Designing a minibinder against a putative Mucilaginibacter nitroreductase

The target is a putative NAD(P)H nitroreductase from Mucilaginibacter.

Target sequence: METTFATIANIIKARRTIKPSTMNGNKIPNSHVASILELADWAPNHGLTEPWRFIVFEEPLKYCAQHAEIYKASTTEETFNPTTFANLSSQGNNTSHVVIAYQKRGDLPKIPQFEEIVAASCAVQNMLLGATALNIGAFWSTGGMALKPAFAEHFGLGAEDTVLGVIYLGYTETQPNGVRKTPIEEKITWNK

Starting binder sequence: NDEELEKAIRMQLEPLMFMIGIDMPPEDPDYKKLVKAAKKLMKKYGKKGEKIVKEILAEQGLEI

Predicted structure:
């Protein structure tokens, strides 16, 4: 029988970035996506501000088309790259769901926005661990237009809200190994 | 003149930059492809190319 610590350690250590191109196109039940987002809701936060929000696309290519149009609108005839537009349009081809994760600026102004971004990032990490436990691959993207003001505006975010990224979810047959370069003991100072 | 060089470099790197995600292993083929293309452009265009390539990658939070 595996201990509770060993179970959570295995899940945390097994979590890897899974590229959308290596996903297999099979659909995740919406109930499983809802379950991993429920785990995201248990991140710690200051003042019960619960500053994480998610926009879920059950049809990834609807998101991808909008992302590509945001890119196109940001370009001129001279800077537009047709290959970039095509890549953005098709990035979700093999995925099941796309989730935009963002920090919503709370109503308690003495809570620093930094703490809200930290809390919402913990929520995304919980979501990734839940996906791993269900054998769902995840890719946390901040590429393309995701961090640009036009993206947040397009999806109706408030002026003080912050996009944390776009998470692609899908099943995969790949299981990449992780790597860490610096031993953990070099990142720890034990104050005796 | 420098604007035309930047445009040419940008056209080659942009589609590759969008393939990079958080926590990708250094040996991932897409990461290797971007790094290889960037290094080739820096070698081809010298100091001007190096500056332009680094500025373009920095727009996506990438550093080489």
């Amino acid at each position: 029988m595996e201990t509770t610590f060993a179970t959570i350690a295995n899940i945390i250590k097994a979590r890897r970035t899974i590229k959308p191109s290596t996903m297999n196109g099979n659909k995740i039940p919406n109930s499983h996506v809802a379950s991993i987002l429920e785990l995201a809701d248990w991140a710690p936060n200051h003042g019960l501000t619960e500053p994480w929000r998610f926009i879920v696309f059950e049809e990834p290519l609807k998101y991808c088309a909008q992302h590509a149009e945001i890119y196109k609108a940001s370009t001129t005839e001279e800077t537009f790259n047709p290959t970039t537009f095509a890549n953005l349009s098709s990035q979700g081809n093999n995925t099941s769901h796309v989730v935009i994760a963002y920090q919503k600026r709370g109503d308690l102004p003495k809570i620093p926005q930094f703490e809200e971004i930290v809390a919402a990032s913990c929520a995304v990490q919980n979501m990734l661990l839940g996906a791993t436990a269900l054998n769902i691959g995840a890719f946390w993207s901040t590429g393309g237009m995701a961090l640009k003001p036009a993206f947040a505006e397009h999806f109706g975010l408030g002026a003080e809200d912050t996009v944390l990224g776009v998470i692609y979810l899908g099943y995969t047959e790949t299981q990449p190994n992780g790597v860490r370069k610096t031993p953990i003991e070099e990142k720890i100072t034990w104050n005796k | 003149n420098d604007e035309e060089l930047e445009k040419a470099i940008r056209m080659q790197l942009e589609p590759l930059m969008f393939m990079i995600g958080i926590d990708m292993p250094p040996e991932d083929p897409d990461y290797k492809k971007l790094v290889k293309a960037a290094k080739k452009l820096m070698k081809k265009y010298g100091k001007k190319g190096e500056k332009i390539v680094k500025e373009i990658l920095a727009e996506q939070g990438l550093e080489i």

All structures and binding outcomes here are computer predictions, not measurements.

True or false: a binder carrying E14I and P15L is predicted to outperform the starting design. False, it falls far behind. In the binder's first helix, E14 hydrogen-bonds to and rests against target Y71 and T84, while P15 lies against target T83. The variant has no reliably placed binding mode. Isoleucine cannot make glutamate's side-chain hydrogen bonds, which may matter, but this step cannot separate the two changes.

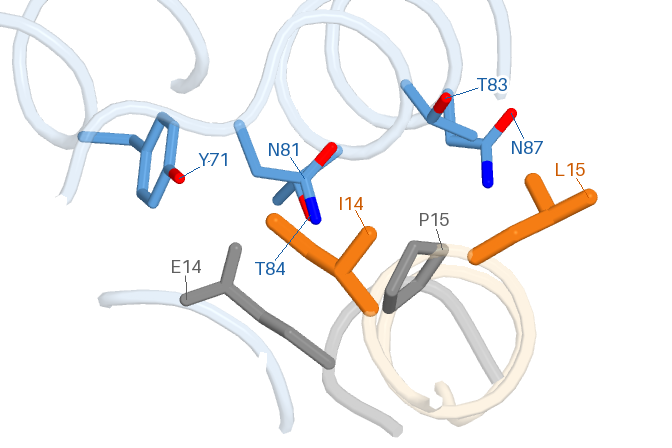
Binder changes E14I and P15L near target Y71, N81, T83, T84 and N87, with old side chains in gray, new ones in orange and target residues in blue. The close-ups each come from a single predicted structure, whose polar contacts are dashed; some don't hold up in repeat predictions, and the text doesn't count them.

Is predicted binding worse or better with M11Q? Neither, it is about the same. Binder M11, also in the first helix, leans on target N81 and hydrogen-bonds to it through the backbone. Glutamine keeps that bond and trades the packing for hydrogen bonds to the backbone of target E78 and T79. The exchange seems even, and M11 stays.

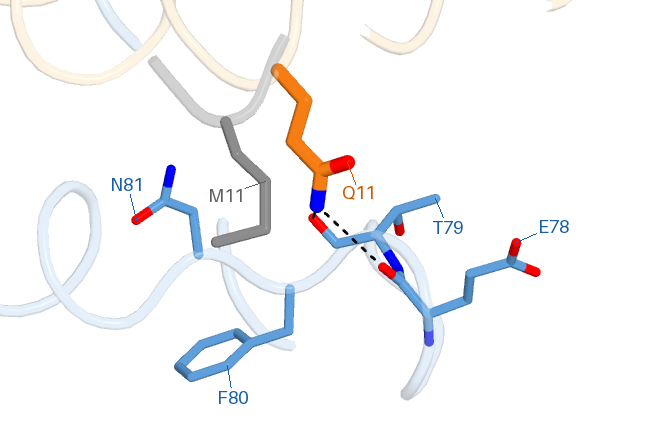
Binder change M11Q beside target E78, T79, F80 and N81.

Could you tell me whether E14D with D28Q tends to improve or spoil modelled binding? It spoils it badly, and the binder loses any dependable placement. Aspartate keeps the charge of binder E14 but may be too short to reach target Y71 and T84. Glutamine removes the charge that binder loop residue D28 uses in a salt bridge with target K19. Either loss could contribute.

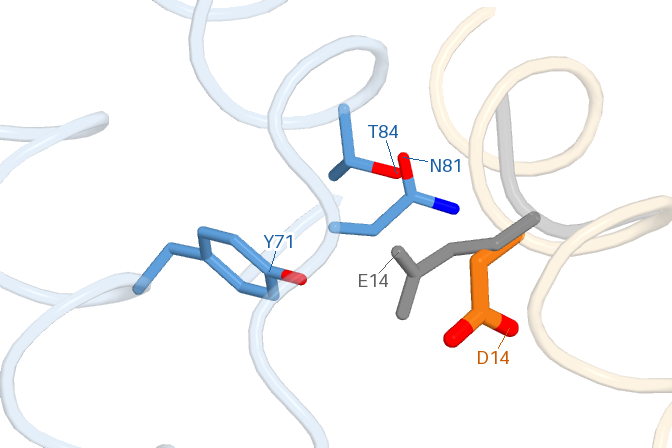
Binder change E14D beside target Y71, N81 and T84.

What is the expected affinity change with M24E and E59D? An increase. Binder loop residue M24 only grazes target T17 and K19, and the glutamate replacing it has no lasting contact. Neither residue at position 59, in the binder's third helix, engages the target. Binder M19 gains a backbone hydrogen bond to target K19, and added negative charge may suit this basic region, but the contacts do not really explain the gain. Both changes are carried forward.

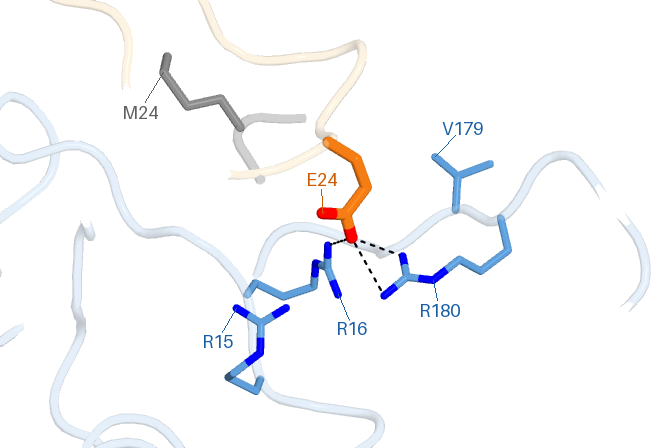
Binder change M24E with target R15, R16, V179 and R180.

Suppose you need a binder at least as good as the best design so far. Is P15E predicted to clear that bar? No, it falls far short. Binder P15 now nestles against target N81 and T83, with a backbone hydrogen bond to N87. With glutamate, no convincing complex forms. Proline's compact, rigid ring probably suits this spot better than a flexible, charged chain.

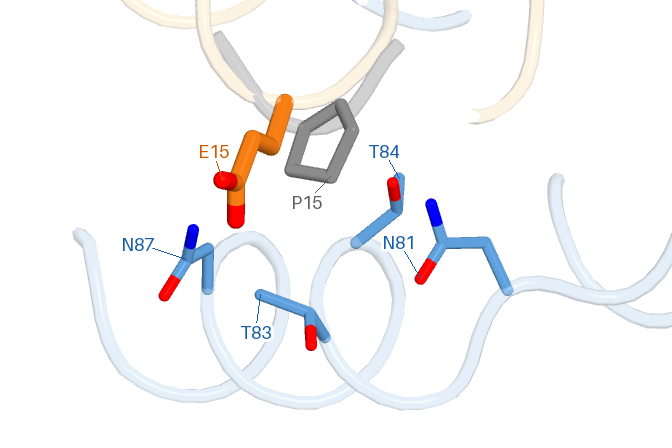
Binder change P15E beside target N81, T83, T84 and N87.

True or false: D23E is predicted to outperform the best design so far. True, and it is kept. Binder loop residue D23 forms salt bridges with target R15 and R16, and both touches and hydrogen-bonds to T17. Glutamate retains the R15 bridge, the T17 packing and a hydrogen bond there, but gives up R16 and the bond to the T17 backbone. Meanwhile binder P25 settles against target T17. The longer side chain may let the loop sit more comfortably while preserving its charge.

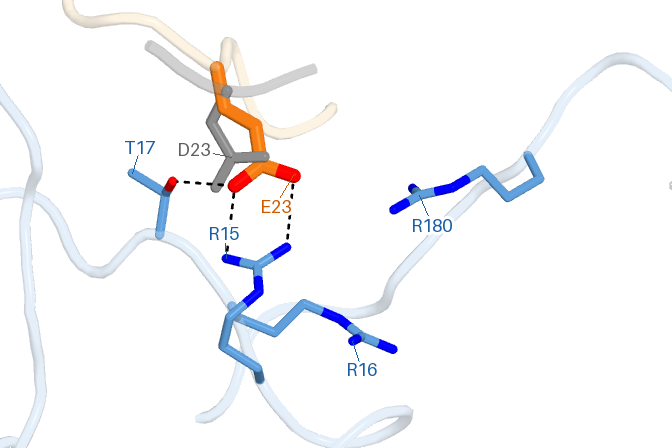
Binder change D23E with target R15, R16, T17 and R180.

Is modelled binding worse or better with M11L and D30N? Worse. Leucine reproduces the contacts of binder M11 with target N81. At the start of the binder's second helix, D30 loses its packing and salt bridge with target K19, and asparagine merely brushes target S21. Binder F18 and I20 gain backbone hydrogen bonds, while binder M19 leaves target N87. The lost charge pair is a possible cause, though neither change is tested alone.

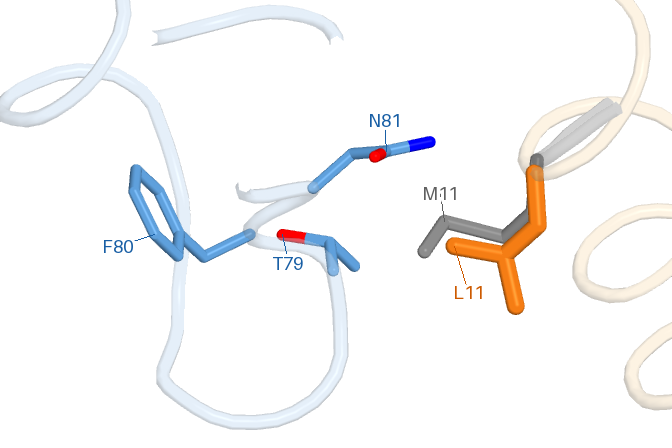
Binder change M11L beside target T79, F80 and N81.

Would you say E14S tends to improve or spoil predicted binding? It tends to spoil it. The hydrogen bonds and packing of binder E14 with target Y71 and T84 give way to a faint touch on T84. Serine can hydrogen-bond, but it is probably too short to do so here.

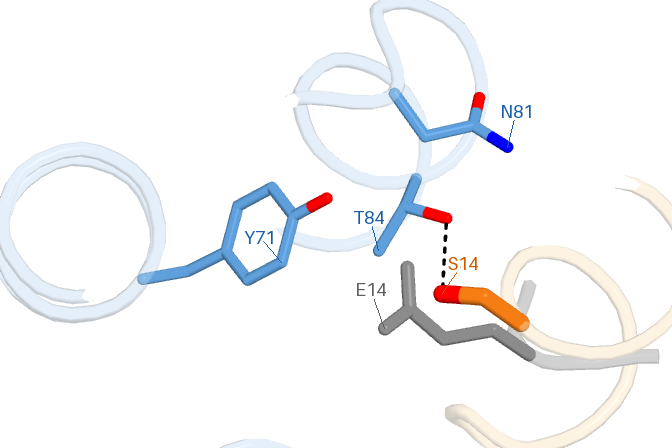
Binder change E14S beside target Y71, N81 and T84.

What affinity change is expected for E14M? A decrease. Methionine has roughly glutamate's reach, yet it too only skims target T84, and new packing of binder P15 against target N81 does not compensate. Taken with serine, this suggests that position 14 needs both length and a tip that readily accepts hydrogen bonds from the hydroxyls of target Y71 and T84.

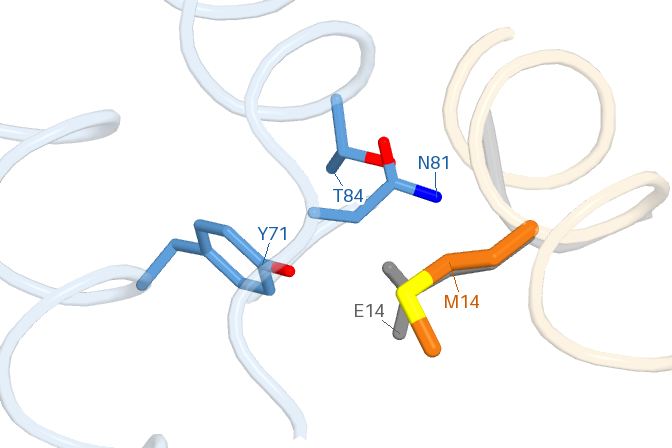
Binder change E14M beside target Y71, N81 and T84.

Does D30V clear the bar set by the best design so far in predicted binding? Yes, it roughly matches it. Valine drops the packing and salt bridge of binder D30 with target K19, and binder M19 loses its backbone bond to that lysine. However, binder E24 takes up a salt bridge with it. This substitute, not gained in the D30N variant, may explain the tie. D30 is retained.

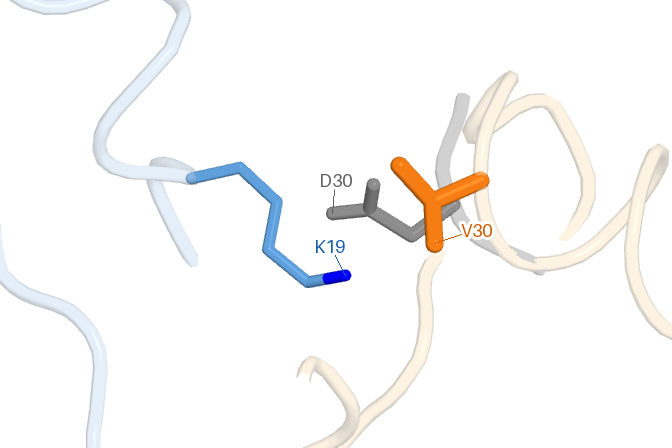
Binder change D30V with target K19.

True or false: E14N with D30W is predicted to outperform the best design so far. False, it underperforms by a wide margin. Asparagine loses the hydrogen bonds of binder E14 and only grazes target N81 and T84, while tryptophan abandons target K19. Binder F18 also shifts from target Y71, T84 and G144 toward N87 and Q91, and binder I20 gains a backbone bond to target T142. The damage fits the other replacements of E14, but tryptophan may share the blame.

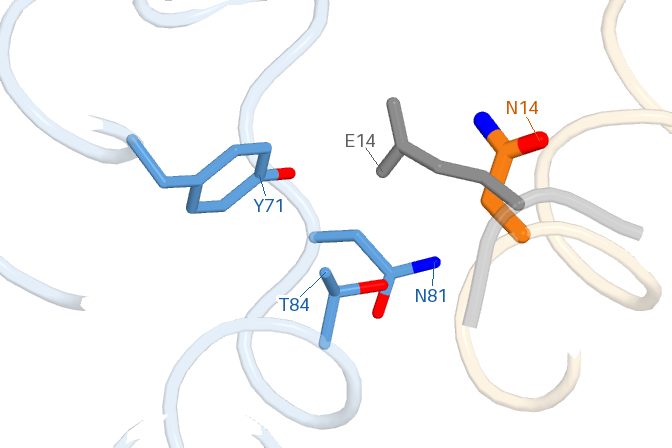
Binder change E14N beside target Y71, N81 and T84.

Is computed binding worse or better with P26S? Neither, it is essentially unchanged. Binder loop residue P26 rests on target V179, whereas serine just brushes target N177. Binder P15 gains packing with target N81, and binder D30 loses its packing with target K19. The V179 contact appears dispensable, but with nothing gained overall, P26 remains.

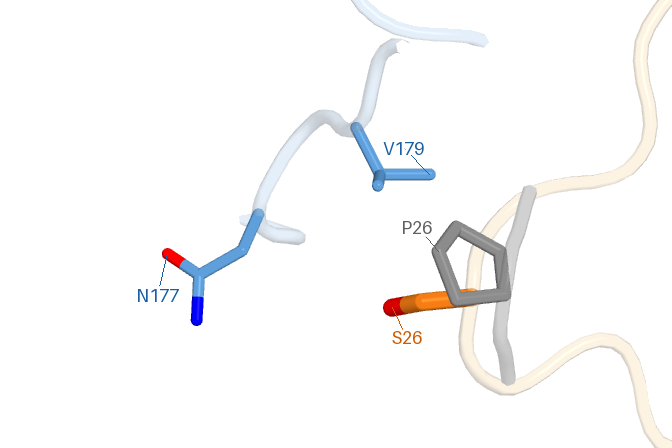
Binder change P26S beside target N177 and V179.

Can you tell whether F18L with E23L tends to improve or spoil predicted binding? It spoils it severely. Binder F18, in the loop after the first helix, spans target Y71, T84, L88 and G144; the smaller leucine reaches only T84 and G144. Leucine at 23 loses the salt bridge to target R15 and the contacts with T17, and binder P25 also leaves T17. Both reduced hydrophobic contact and lost polar pairing are plausible causes.

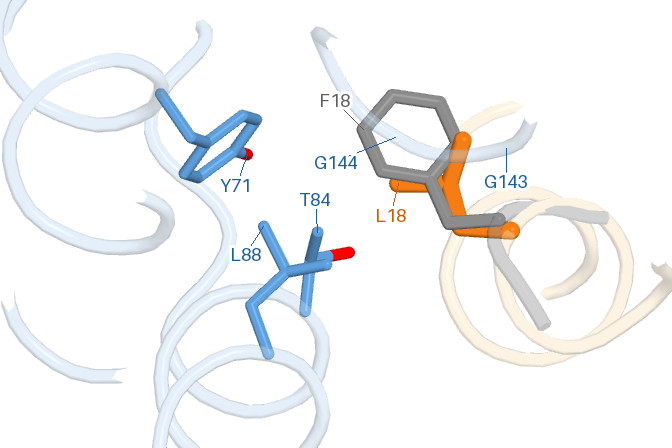
Binder change F18L with target Y71, T84, L88, G143 and G144.

What is the expected affinity change for I20F? A large increase, and the change is kept. Binder loop residue I20 makes only glancing contact with target K19, F139, T142 and G143. With phenylalanine, the binder's backbone hydrogen-bonds to target S141 and to the backbone of T142 and G143. Elsewhere, binder F18 gains a backbone bond to target Q91, binder Q60 bonds to the backbone of target G144, and binder P15 meets target N81. The ring probably helps indirectly, by favoring a loop shape that lines up these bonds.

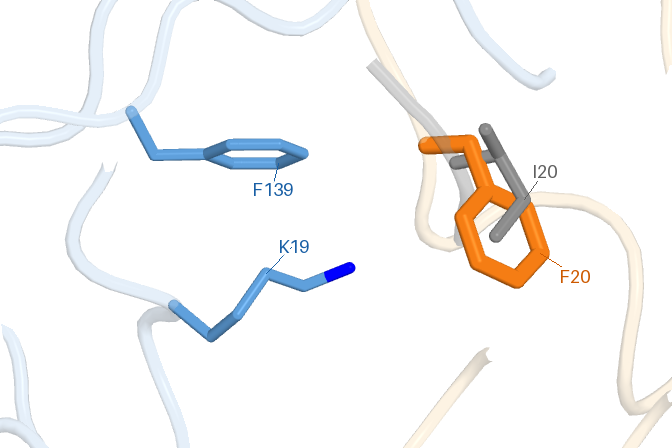
Binder change I20F with target K19 and F139.

You again need to equal the best design so far, so is G21T predicted to clear that bar? No, it falls far short. Binder G21 lies lightly along target residues F139 to T142, mostly a strand. Threonine adds packing with F139 and a hydrogen bond to the W140 backbone. However, binder F18 loses its bond to target Q91, and binder M19 loses its contacts with target K19 and N87. Glycine's small size and flexibility probably allow a loop fit that a branched side chain disturbs.

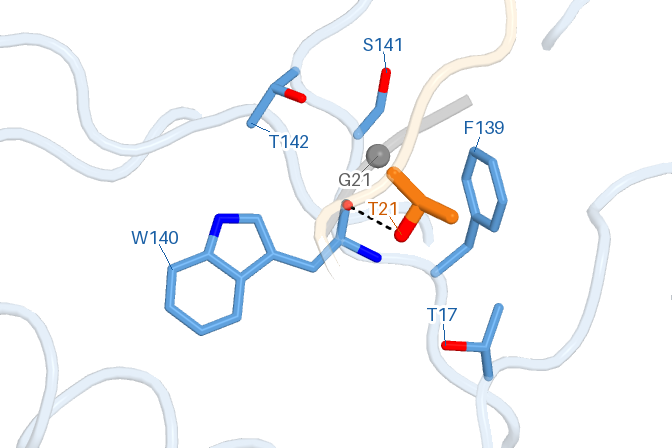
Binder change G21T with target T17, F139, W140, S141 and T142.

The best design overall carries I20F, D23E, M24E and E59D. It is predicted to bind far better than the starting design, with a confidently modelled interface.

Final binder sequence: NDEELEKAIRMQLEPLMFMFGIEEPPEDPDYKKLVKAAKKLMKKYGKKGEKIVKEILADQGLEI

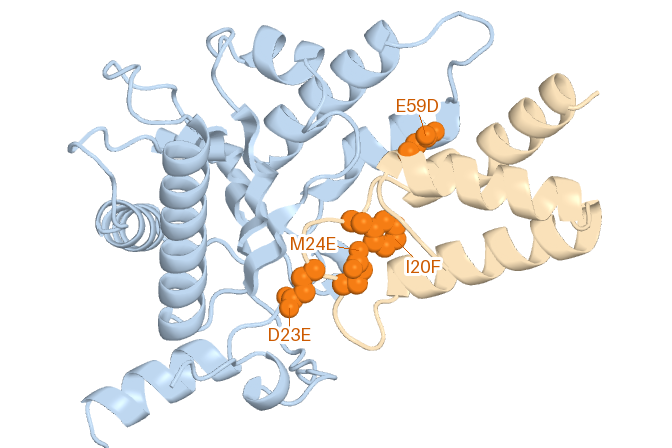
The final complex, with the target in pale blue, the binder in pale orange and side chains that differ from the start as orange spheres.

The predictions favor a first helix with glutamate at 14, reaching target Y71 and T84, and proline at 15 against target N81 and T83. In the following loop, they favor phenylalanine at 20 and glycine at 21, with the backbone bonded along target W140 to G143. Binder F18 covers the patch around target L88, though its replacement is tested only in a pair.

They also favor acidic side chains facing the target's basic loop: binder E23 for target R15, and D28 and D30 for target K19, where E24 can apparently stand in for D30. Binder positions 11 and 26 tolerate glutamine and serine, respectively. The predictions argue against shortening or neutralizing E14, putting glutamate at 15, placing a branched side chain such as threonine at 21, or giving up a salt bridge with nothing to replace it.